Binder substitutions against a DUF2493 domain protein

The binder covers a patch of loops, flanking helices and a C-terminal tail, where hydrophobic side chains lie among charged ones. The target is a DUF2493 domain-containing protein from Candidatus Cloacimonadota, and the binder is a helical minibinder of 69 residues. All structures and binding effects here are computed estimates, not measurements.

Target: MKLAVIGNKDFFGYKLFCKTISRHQNITTIISGGAPGTDAMAKRYAAENEIDFLEFPPQYDKFGPEAKHYRDRQIVDNCDMVLAFWDGNCEGTSYTIDYARKIKKKVIIKKIICQDVHI

Starting binder: MTFEEFVEIFSGIDDSKLSDEEVYIYYKIALSFFRRVRNDDNYTQKEIDFVIDVLEFIQNIMFDRLEAQ

Backbone model:
Amino acid sequence: MKLAVIGNKDFFGYKLFCKTISRHQNITTIISGGAPGTDAMAKRYAAENEIDFLEFPPQYDKFGPEAKHYRDRQIVDNCDMVLAFWDGNCEGTSYTIDYARKIKKKVIIKKIICQDVHI
Amino acid sequence: MTFEEFVEIFSGIDDSKLSDEEVYIYYKIALSFFRRVRNDDNYTQKEIDFVIDVLEFIQNIMFDRLEAQ
Repeated sequence: MKLAVIGNKDFFGYKLFCKTISRHQNITTIISGGAPGTDAMAKRYAAENEIDFLEFPPQYDKFGPEAKHYRDRQIVDNCDMVLAFWDGNCEGTSYTIDYARKIKKKVIIKKIICQDVHI
Repeated sequence: MTFEEFVEIFSGIDDSKLSDEEVYIYYKIALSFFRRVRNDDNYTQKEIDFVIDVLEFIQNIMFDRLEAQ
């Protein structure tokens, strides 16, 4: 199974990350966007578990302002399922979830309660 | 808050003695500081890496307590 991992850039809870992702059997490839936080933990997990890792960084030189959205669609188009570590507020993660649902990819959301500091 | 003040706040934490409310307060402080400094050229990568380590530490404690409920 090719698993896309998406989520908050400010999520660094690797213990919870490992507990959550290890529930999924027969992962042959982890697919990610190369961002900090969730994506960096996906890369770390793939390396530690000898799982193939496929990264789609945004190509700003080629796509300009649309680079992040194009990359998010590449991630979803190339996976069998999406696992999202999402606080309910991150817009980049919301976009990718919405696209995945639109094209009828399976999405599993692990809610991460990372409440923002309000001024 | 300066980076030195951030280090001082987190240097003395004993997680075995923190209430759930205190863990959440420390999480908010660490998250706010990370968001301010992560793209600021006035901070070295070593300083940003320390902030990330603190945020990982606090998030692991916070999520452990949430999972235990």

Each trial alters the binder and is compared with the best design so far.

Trial 1. Is the p.Glu56Met, p.Phe63Pro, p.Glu67Pro version a better binder than the start?

Prediction: No, far poorer. It finds no reliable pose. Helix 3 gives up salt bridges and Phe63's packing against target Phe11, Leu16 and Ile112, and the prolines probably disrupt the helix itself.

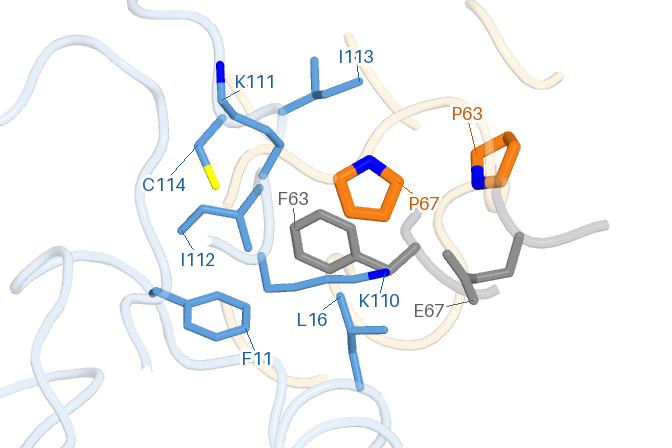
p.Phe63Pro and p.Glu67Pro overlaid on the earlier pose near target Phe11, Leu16 and Ile112, with old side chains gray, new ones orange and target residues blue. The close-ups each come from a single predicted structure, whose polar contacts are dashed; the description keeps to bonds found in a majority of the models.

Trial 2. Should we expect p.Phe63Tyr to change binding?

Prediction: Yes, for the better. The ring keeps its hydrophobic partners, and a new hydrogen bond to the backbone of target Ile113, presumably from the hydroxyl, likely explains the gain. Tyr63 is carried forward.

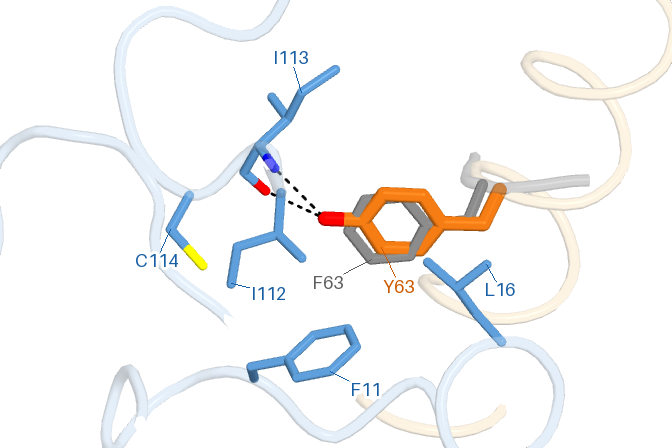
p.Phe63Tyr with target Phe11, Leu16, Ile112 and Ile113.

Trial 3. Does p.Arg35Asn improve predicted affinity?

Prediction: No, it is about equal. In helix 2, Arg35's salt bridge with target Asp10 gives way to a glancing contact with target Gln115, so the bridge seems dispensable in this design. Arg35 stays.

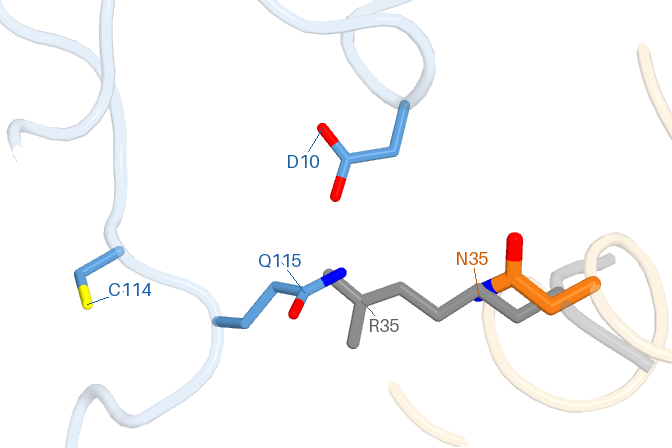
p.Arg35Asn with target Asp10, Cys114 and Gln115.

Trial 4. Do p.Leu31Ile, p.Asn60Asp and p.Asp64Glu together help, hurt or do neither?

Prediction: Neither. Ile31 still meets target Asp10, and Asp60 preserves Asn60's hydrogen bonds to the backbone of target Tyr14 and Lys15. Position 64 loses its salt bridge with that lysine, though Asp60 now rests against it, perhaps compensating. None is kept.

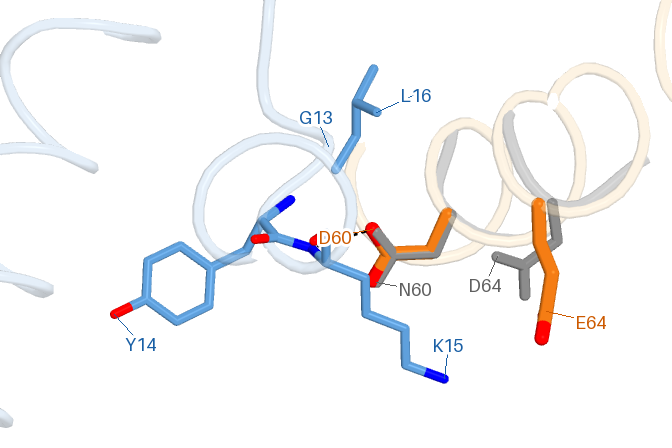
p.Asn60Asp and p.Asp64Glu with target Gly13, Tyr14 and Lys15.

Trial 5. Is p.Glu67Ser worth synthesizing for tighter binding?

Prediction: No, it probably binds far worse. No dependable pose emerges. Glu67, at the end of helix 3, lies against target Leu16 and pairs with target Lys19; serine likely lacks both the reach and the charge.

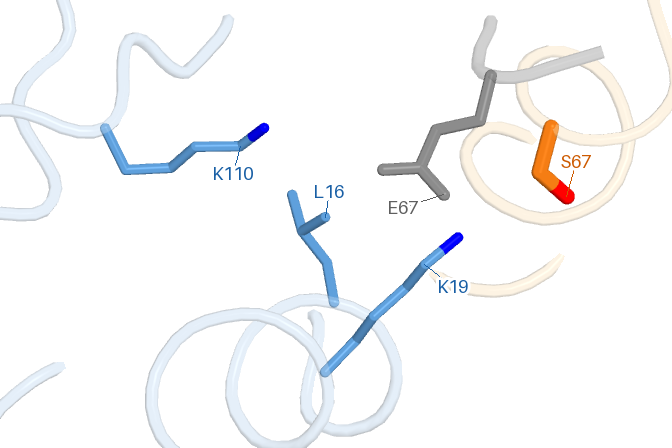
p.Glu67Ser overlaid on the earlier pose near target Leu16, Lys19 and Lys110.

Trial 6. Is combining p.Asp20Leu with p.Tyr27Leu bad news for binding?

Prediction: Yes, very bad news. The variant cannot be placed with confidence. Neither original helix 2 residue holds a steady target contact in the best design so far, so contacts do not explain this.

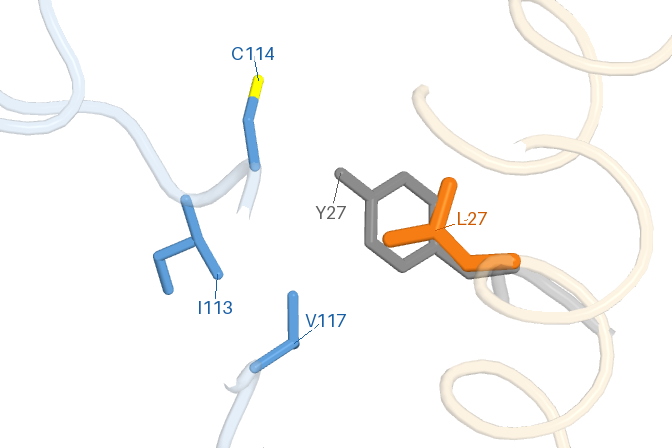
p.Tyr27Leu overlaid on the earlier pose near target Ile113, Cys114 and Val117.

Trial 7. Is the p.Tyr27Asn, p.Phe50Tyr, p.Ile52Val version a better binder than the best design so far?

Prediction: Yes, it is better. Asn27 gains a hydrogen bond to target Gln115, Val52 still touches target Phe12, and position 50 remains out of contact. Their shares cannot be separated, and all are carried forward.

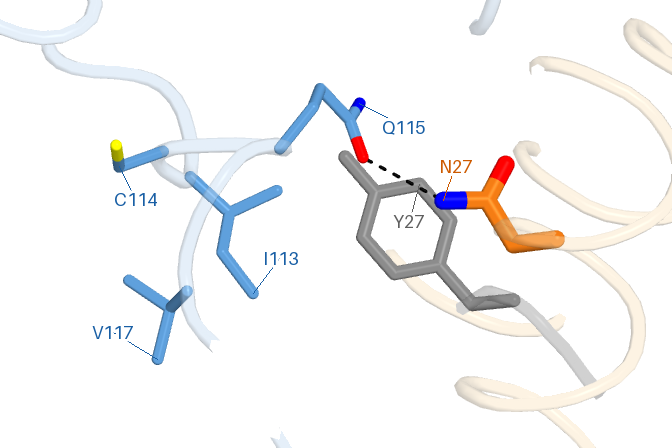
p.Tyr27Asn with target Cys114, Gln115 and Val117.

Trial 8. Should we expect p.Leu31Ile with p.Arg38Met to change binding?

Prediction: Yes, for the better. Position 31 keeps target Asp10 and Gln115 while trading Phe12 for Cys114 and Asp116 in the tail. Met38 only brushes target Pro36, but removes a positive charge near target Lys9, plausibly easing repulsion. Asn27's hydrogen bond disappears. Both substitutions are kept, with the credit shared.

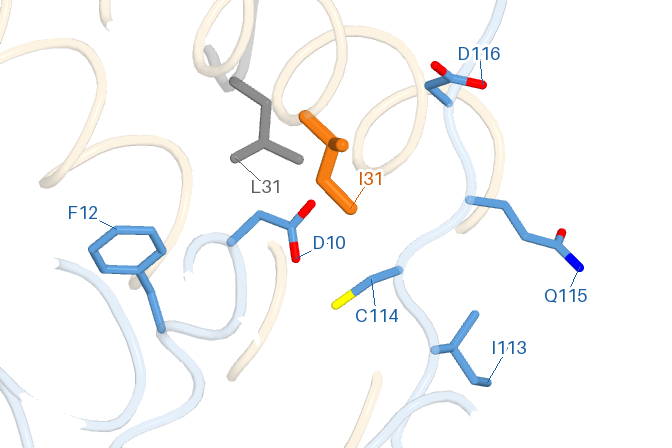
p.Leu31Ile with target Asp10, Cys114, Gln115 and Asp116.

Trial 9. Do p.Phe33Lys, p.Arg35Tyr and p.Leu66Phe improve predicted affinity?

Prediction: No, it is poorer. Lys33 loses Phe33's contact with target Ile119. Arg35 by now bridges target Asp10 and Asp116 and bonds to the Cys114 backbone; Tyr35 bonds to Asp10 but releases the tail, a possible cause. Position 66 still only grazes target Ile113. All are discarded.

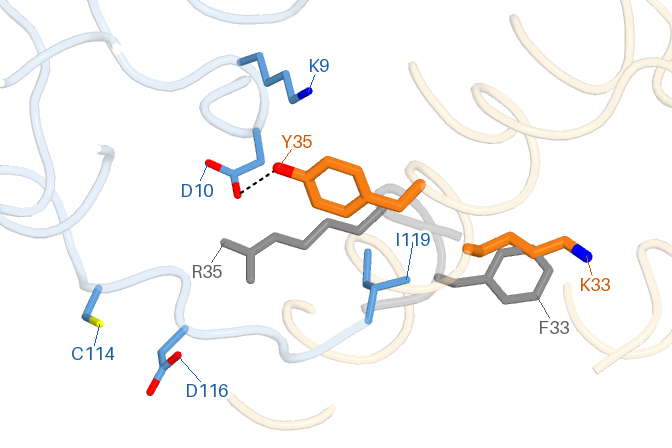
p.Arg35Tyr and p.Phe33Lys with target Asp10, Asp116 and Ile119.

Trial 10. Do p.Arg35Glu, p.Tyr63Phe and p.Leu66Pro together help, hurt or do neither?

Prediction: They hurt greatly. The pose shifts. Glu35 loses contact, plausibly repelled by the target's aspartates, Phe63 lacks the bond to target Ile113, and Pro66 may distort helix 3. None is kept.

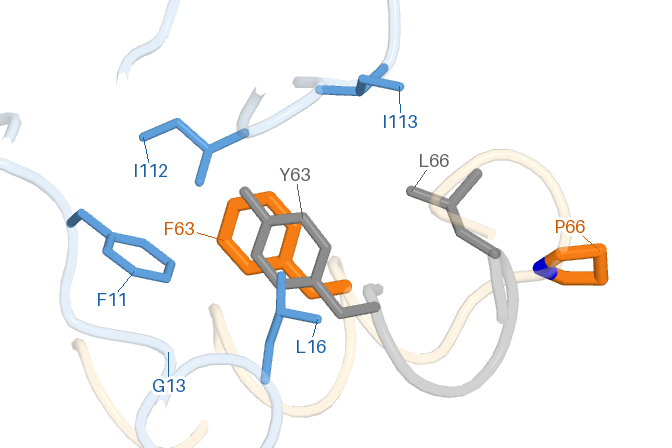
p.Tyr63Phe and p.Leu66Pro with target Phe11, Leu16 and Ile113.

Trial 11. Is the p.Lys28Arg, p.Asn60Ile variant worth synthesizing for tighter binding?

Prediction: No, it probably binds far worse. Lys28 lies along target Gln115, Asp116 and Val117, whereas Arg28 reaches only the valine. Ile60 has no polar side chain to bond with the target backbone and loses contact. Either could be responsible.

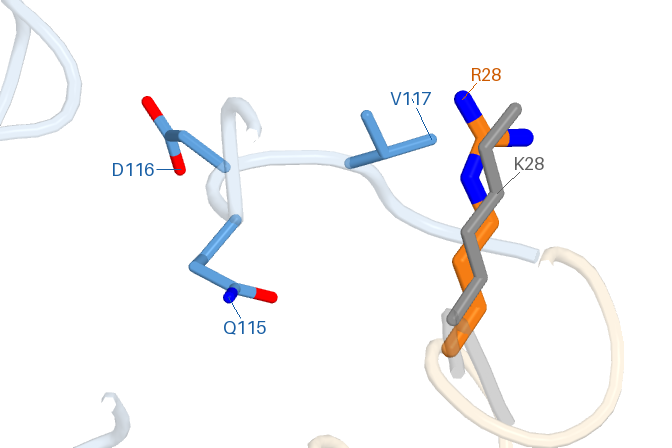
p.Lys28Arg with target Gln115, Asp116 and Val117.

Trial 12. Is p.Glu67Lys bad news for binding?

Prediction: Yes, very bad news. Salt bridges with target Lys19 and Lys110 give way to a like charge beside Lys19, and packing against target Leu16 goes too. Together with the serine result, this suggests a need for negative charge here.

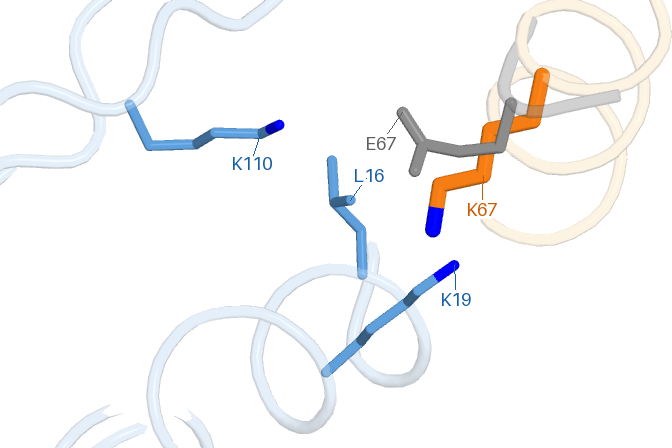
p.Glu67Lys with target Leu16, Lys19 and Lys110.

Trial 13. Is the p.Leu55Ala, p.Glu56Gln version a better binder than the best design so far?

Prediction: No, it is poorer. Ala55 still touches target Phe12, but offers less hydrophobic surface. Gln56 also meets that ring, while reducing the salt bridge with target Arg44 to a hydrogen bond. Both changes may cost something.

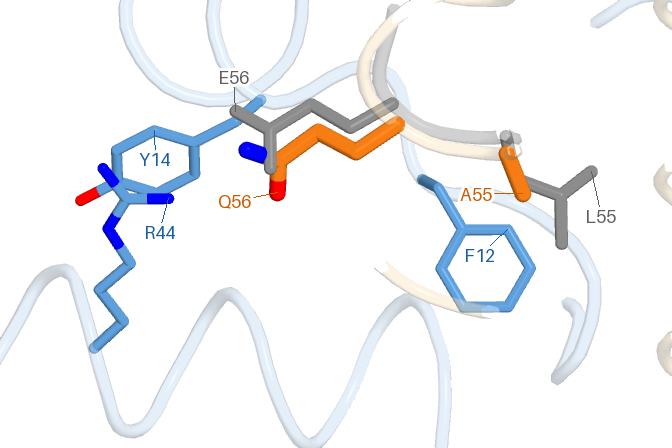
p.Glu56Gln and p.Leu55Ala with target Phe12, Tyr14 and Arg44.

Trial 14. Should we expect p.Met38Ile with p.Asn60Val to change binding?

Prediction: Yes, much for the worse. Position 38 stays marginal, while Val60 forfeits the backbone hydrogen bonds to target Tyr14 and Lys15. Their loss here and with isoleucine, against their survival with aspartate, implicates position 60 without isolating it.

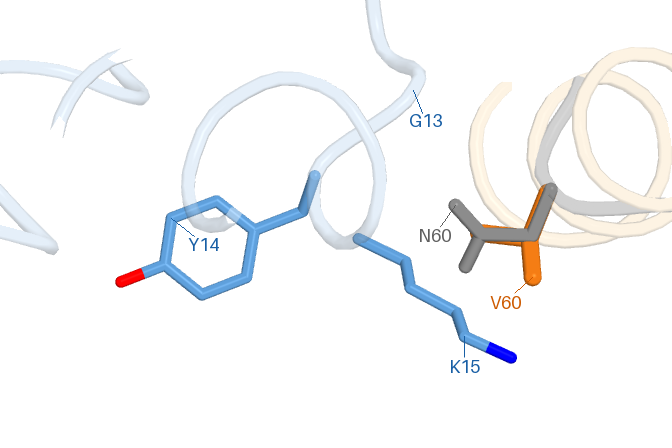
p.Asn60Val with target Gly13, Tyr14 and Lys15.

Trial 15. Do p.Ile29Tyr and p.Glu56Met improve predicted affinity?

Prediction: No, it is poorer. Tyr29 settles against target Ile119, but the binder's Met1, Phe33 and Arg36 lose it. Met56 trades the salt bridge with target Arg44 for contact with target Tyr14. The new packing apparently cannot repay the losses.

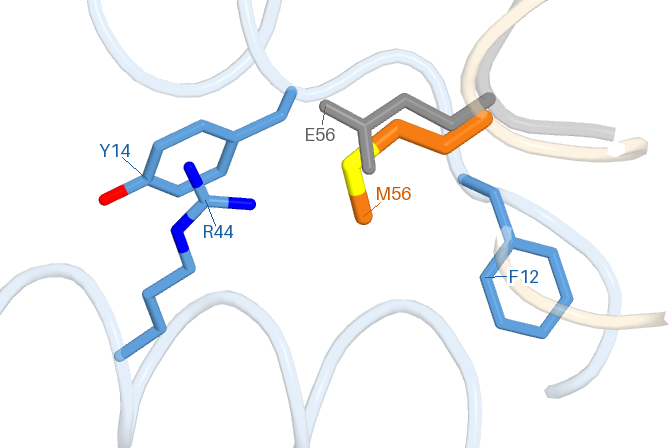
p.Glu56Met with target Phe12, Tyr14 and Arg44.

Trial 16. Do p.Phe34Val, p.Arg35Leu and p.Met62Ser together help, hurt or do neither?

Prediction: They hurt greatly. The smaller Val34 keeps target Phe12 but loses Asp10. Leu35 exchanges salt bridges and a backbone bond for packing against target Phe12 and Ile119, probably a poor fit for an acidic site. Position 62 remains peripheral.

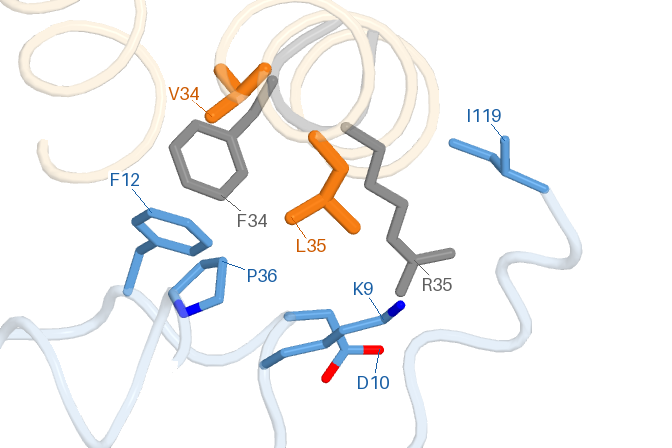
p.Arg35Leu and p.Phe34Val, with the old binder overlaid on the new pose, near target Asp10, Phe12 and Ile119.

Trial 17. Is p.Glu56Asp worth synthesizing for tighter binding?

Prediction: No, it probably binds far worse. The salt bridge with target Arg44 survives, although the binder's Glu67 slips off target Leu16. The shorter side chain may pull helix 3 out of position, but the contacts hardly explain so large a drop.

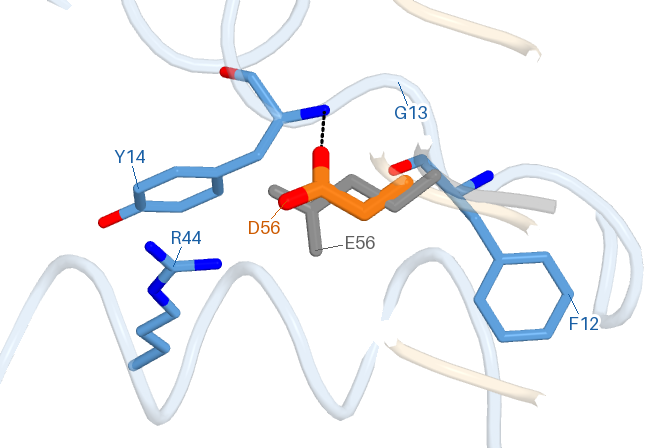
p.Glu56Asp with target Phe12, Tyr14 and Arg44.

Trial 18. Is p.Leu66Phe bad news for binding?

Prediction: Yes, it is bad news. Both side chains merely skim target Ile113, and the binder's Met62 and Tyr63 even gain packing there, so contacts leave the decline unexplained. Leu66 stays.

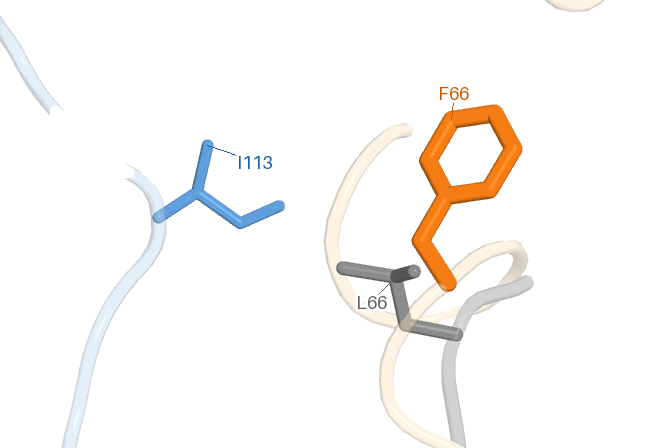
p.Leu66Phe with target Ile113.

The best design overall comes from trial 8 and is predicted to bind far better than the start, with a confidently modelled interface. It carries p.Tyr27Asn, p.Leu31Ile, p.Arg38Met, p.Phe50Tyr, p.Ile52Val and p.Phe63Tyr.

Final binder: MTFEEFVEIFSGIDDSKLSDEEVYIYNKIAISFFRRVMNDDNYTQKEIDYVVDVLEFIQNIMYDRLEAQ

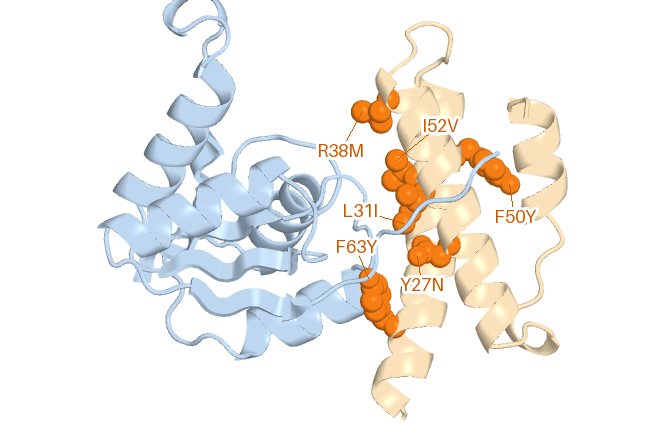
The final complex, with the target pale blue, the binder pale orange and side chains that differ from the start as orange spheres.

On helix 3, the predictions most clearly favor Tyr63 for packing and a backbone hydrogen bond, Glu67 against the target's lysines, and glutamate rather than aspartate at 56, facing target Arg44. They also favor a small hydrogen-bonding residue at 60. Gln59, never varied, bonds to the target's loop backbone, while hydrophobic residues at 34, 52 and 55 cover target Phe12.

On helix 2, with evidence mostly from combined substitutions, they favor Lys28, Ile31 and Phe33 along the target's tail, Arg35 between its aspartates, and an uncharged residue at 38. They argue against prolines in helix 3, a ring at 66, like charges facing each other, and hydrophobic replacements for the polar contacts at 35, 56 and 60.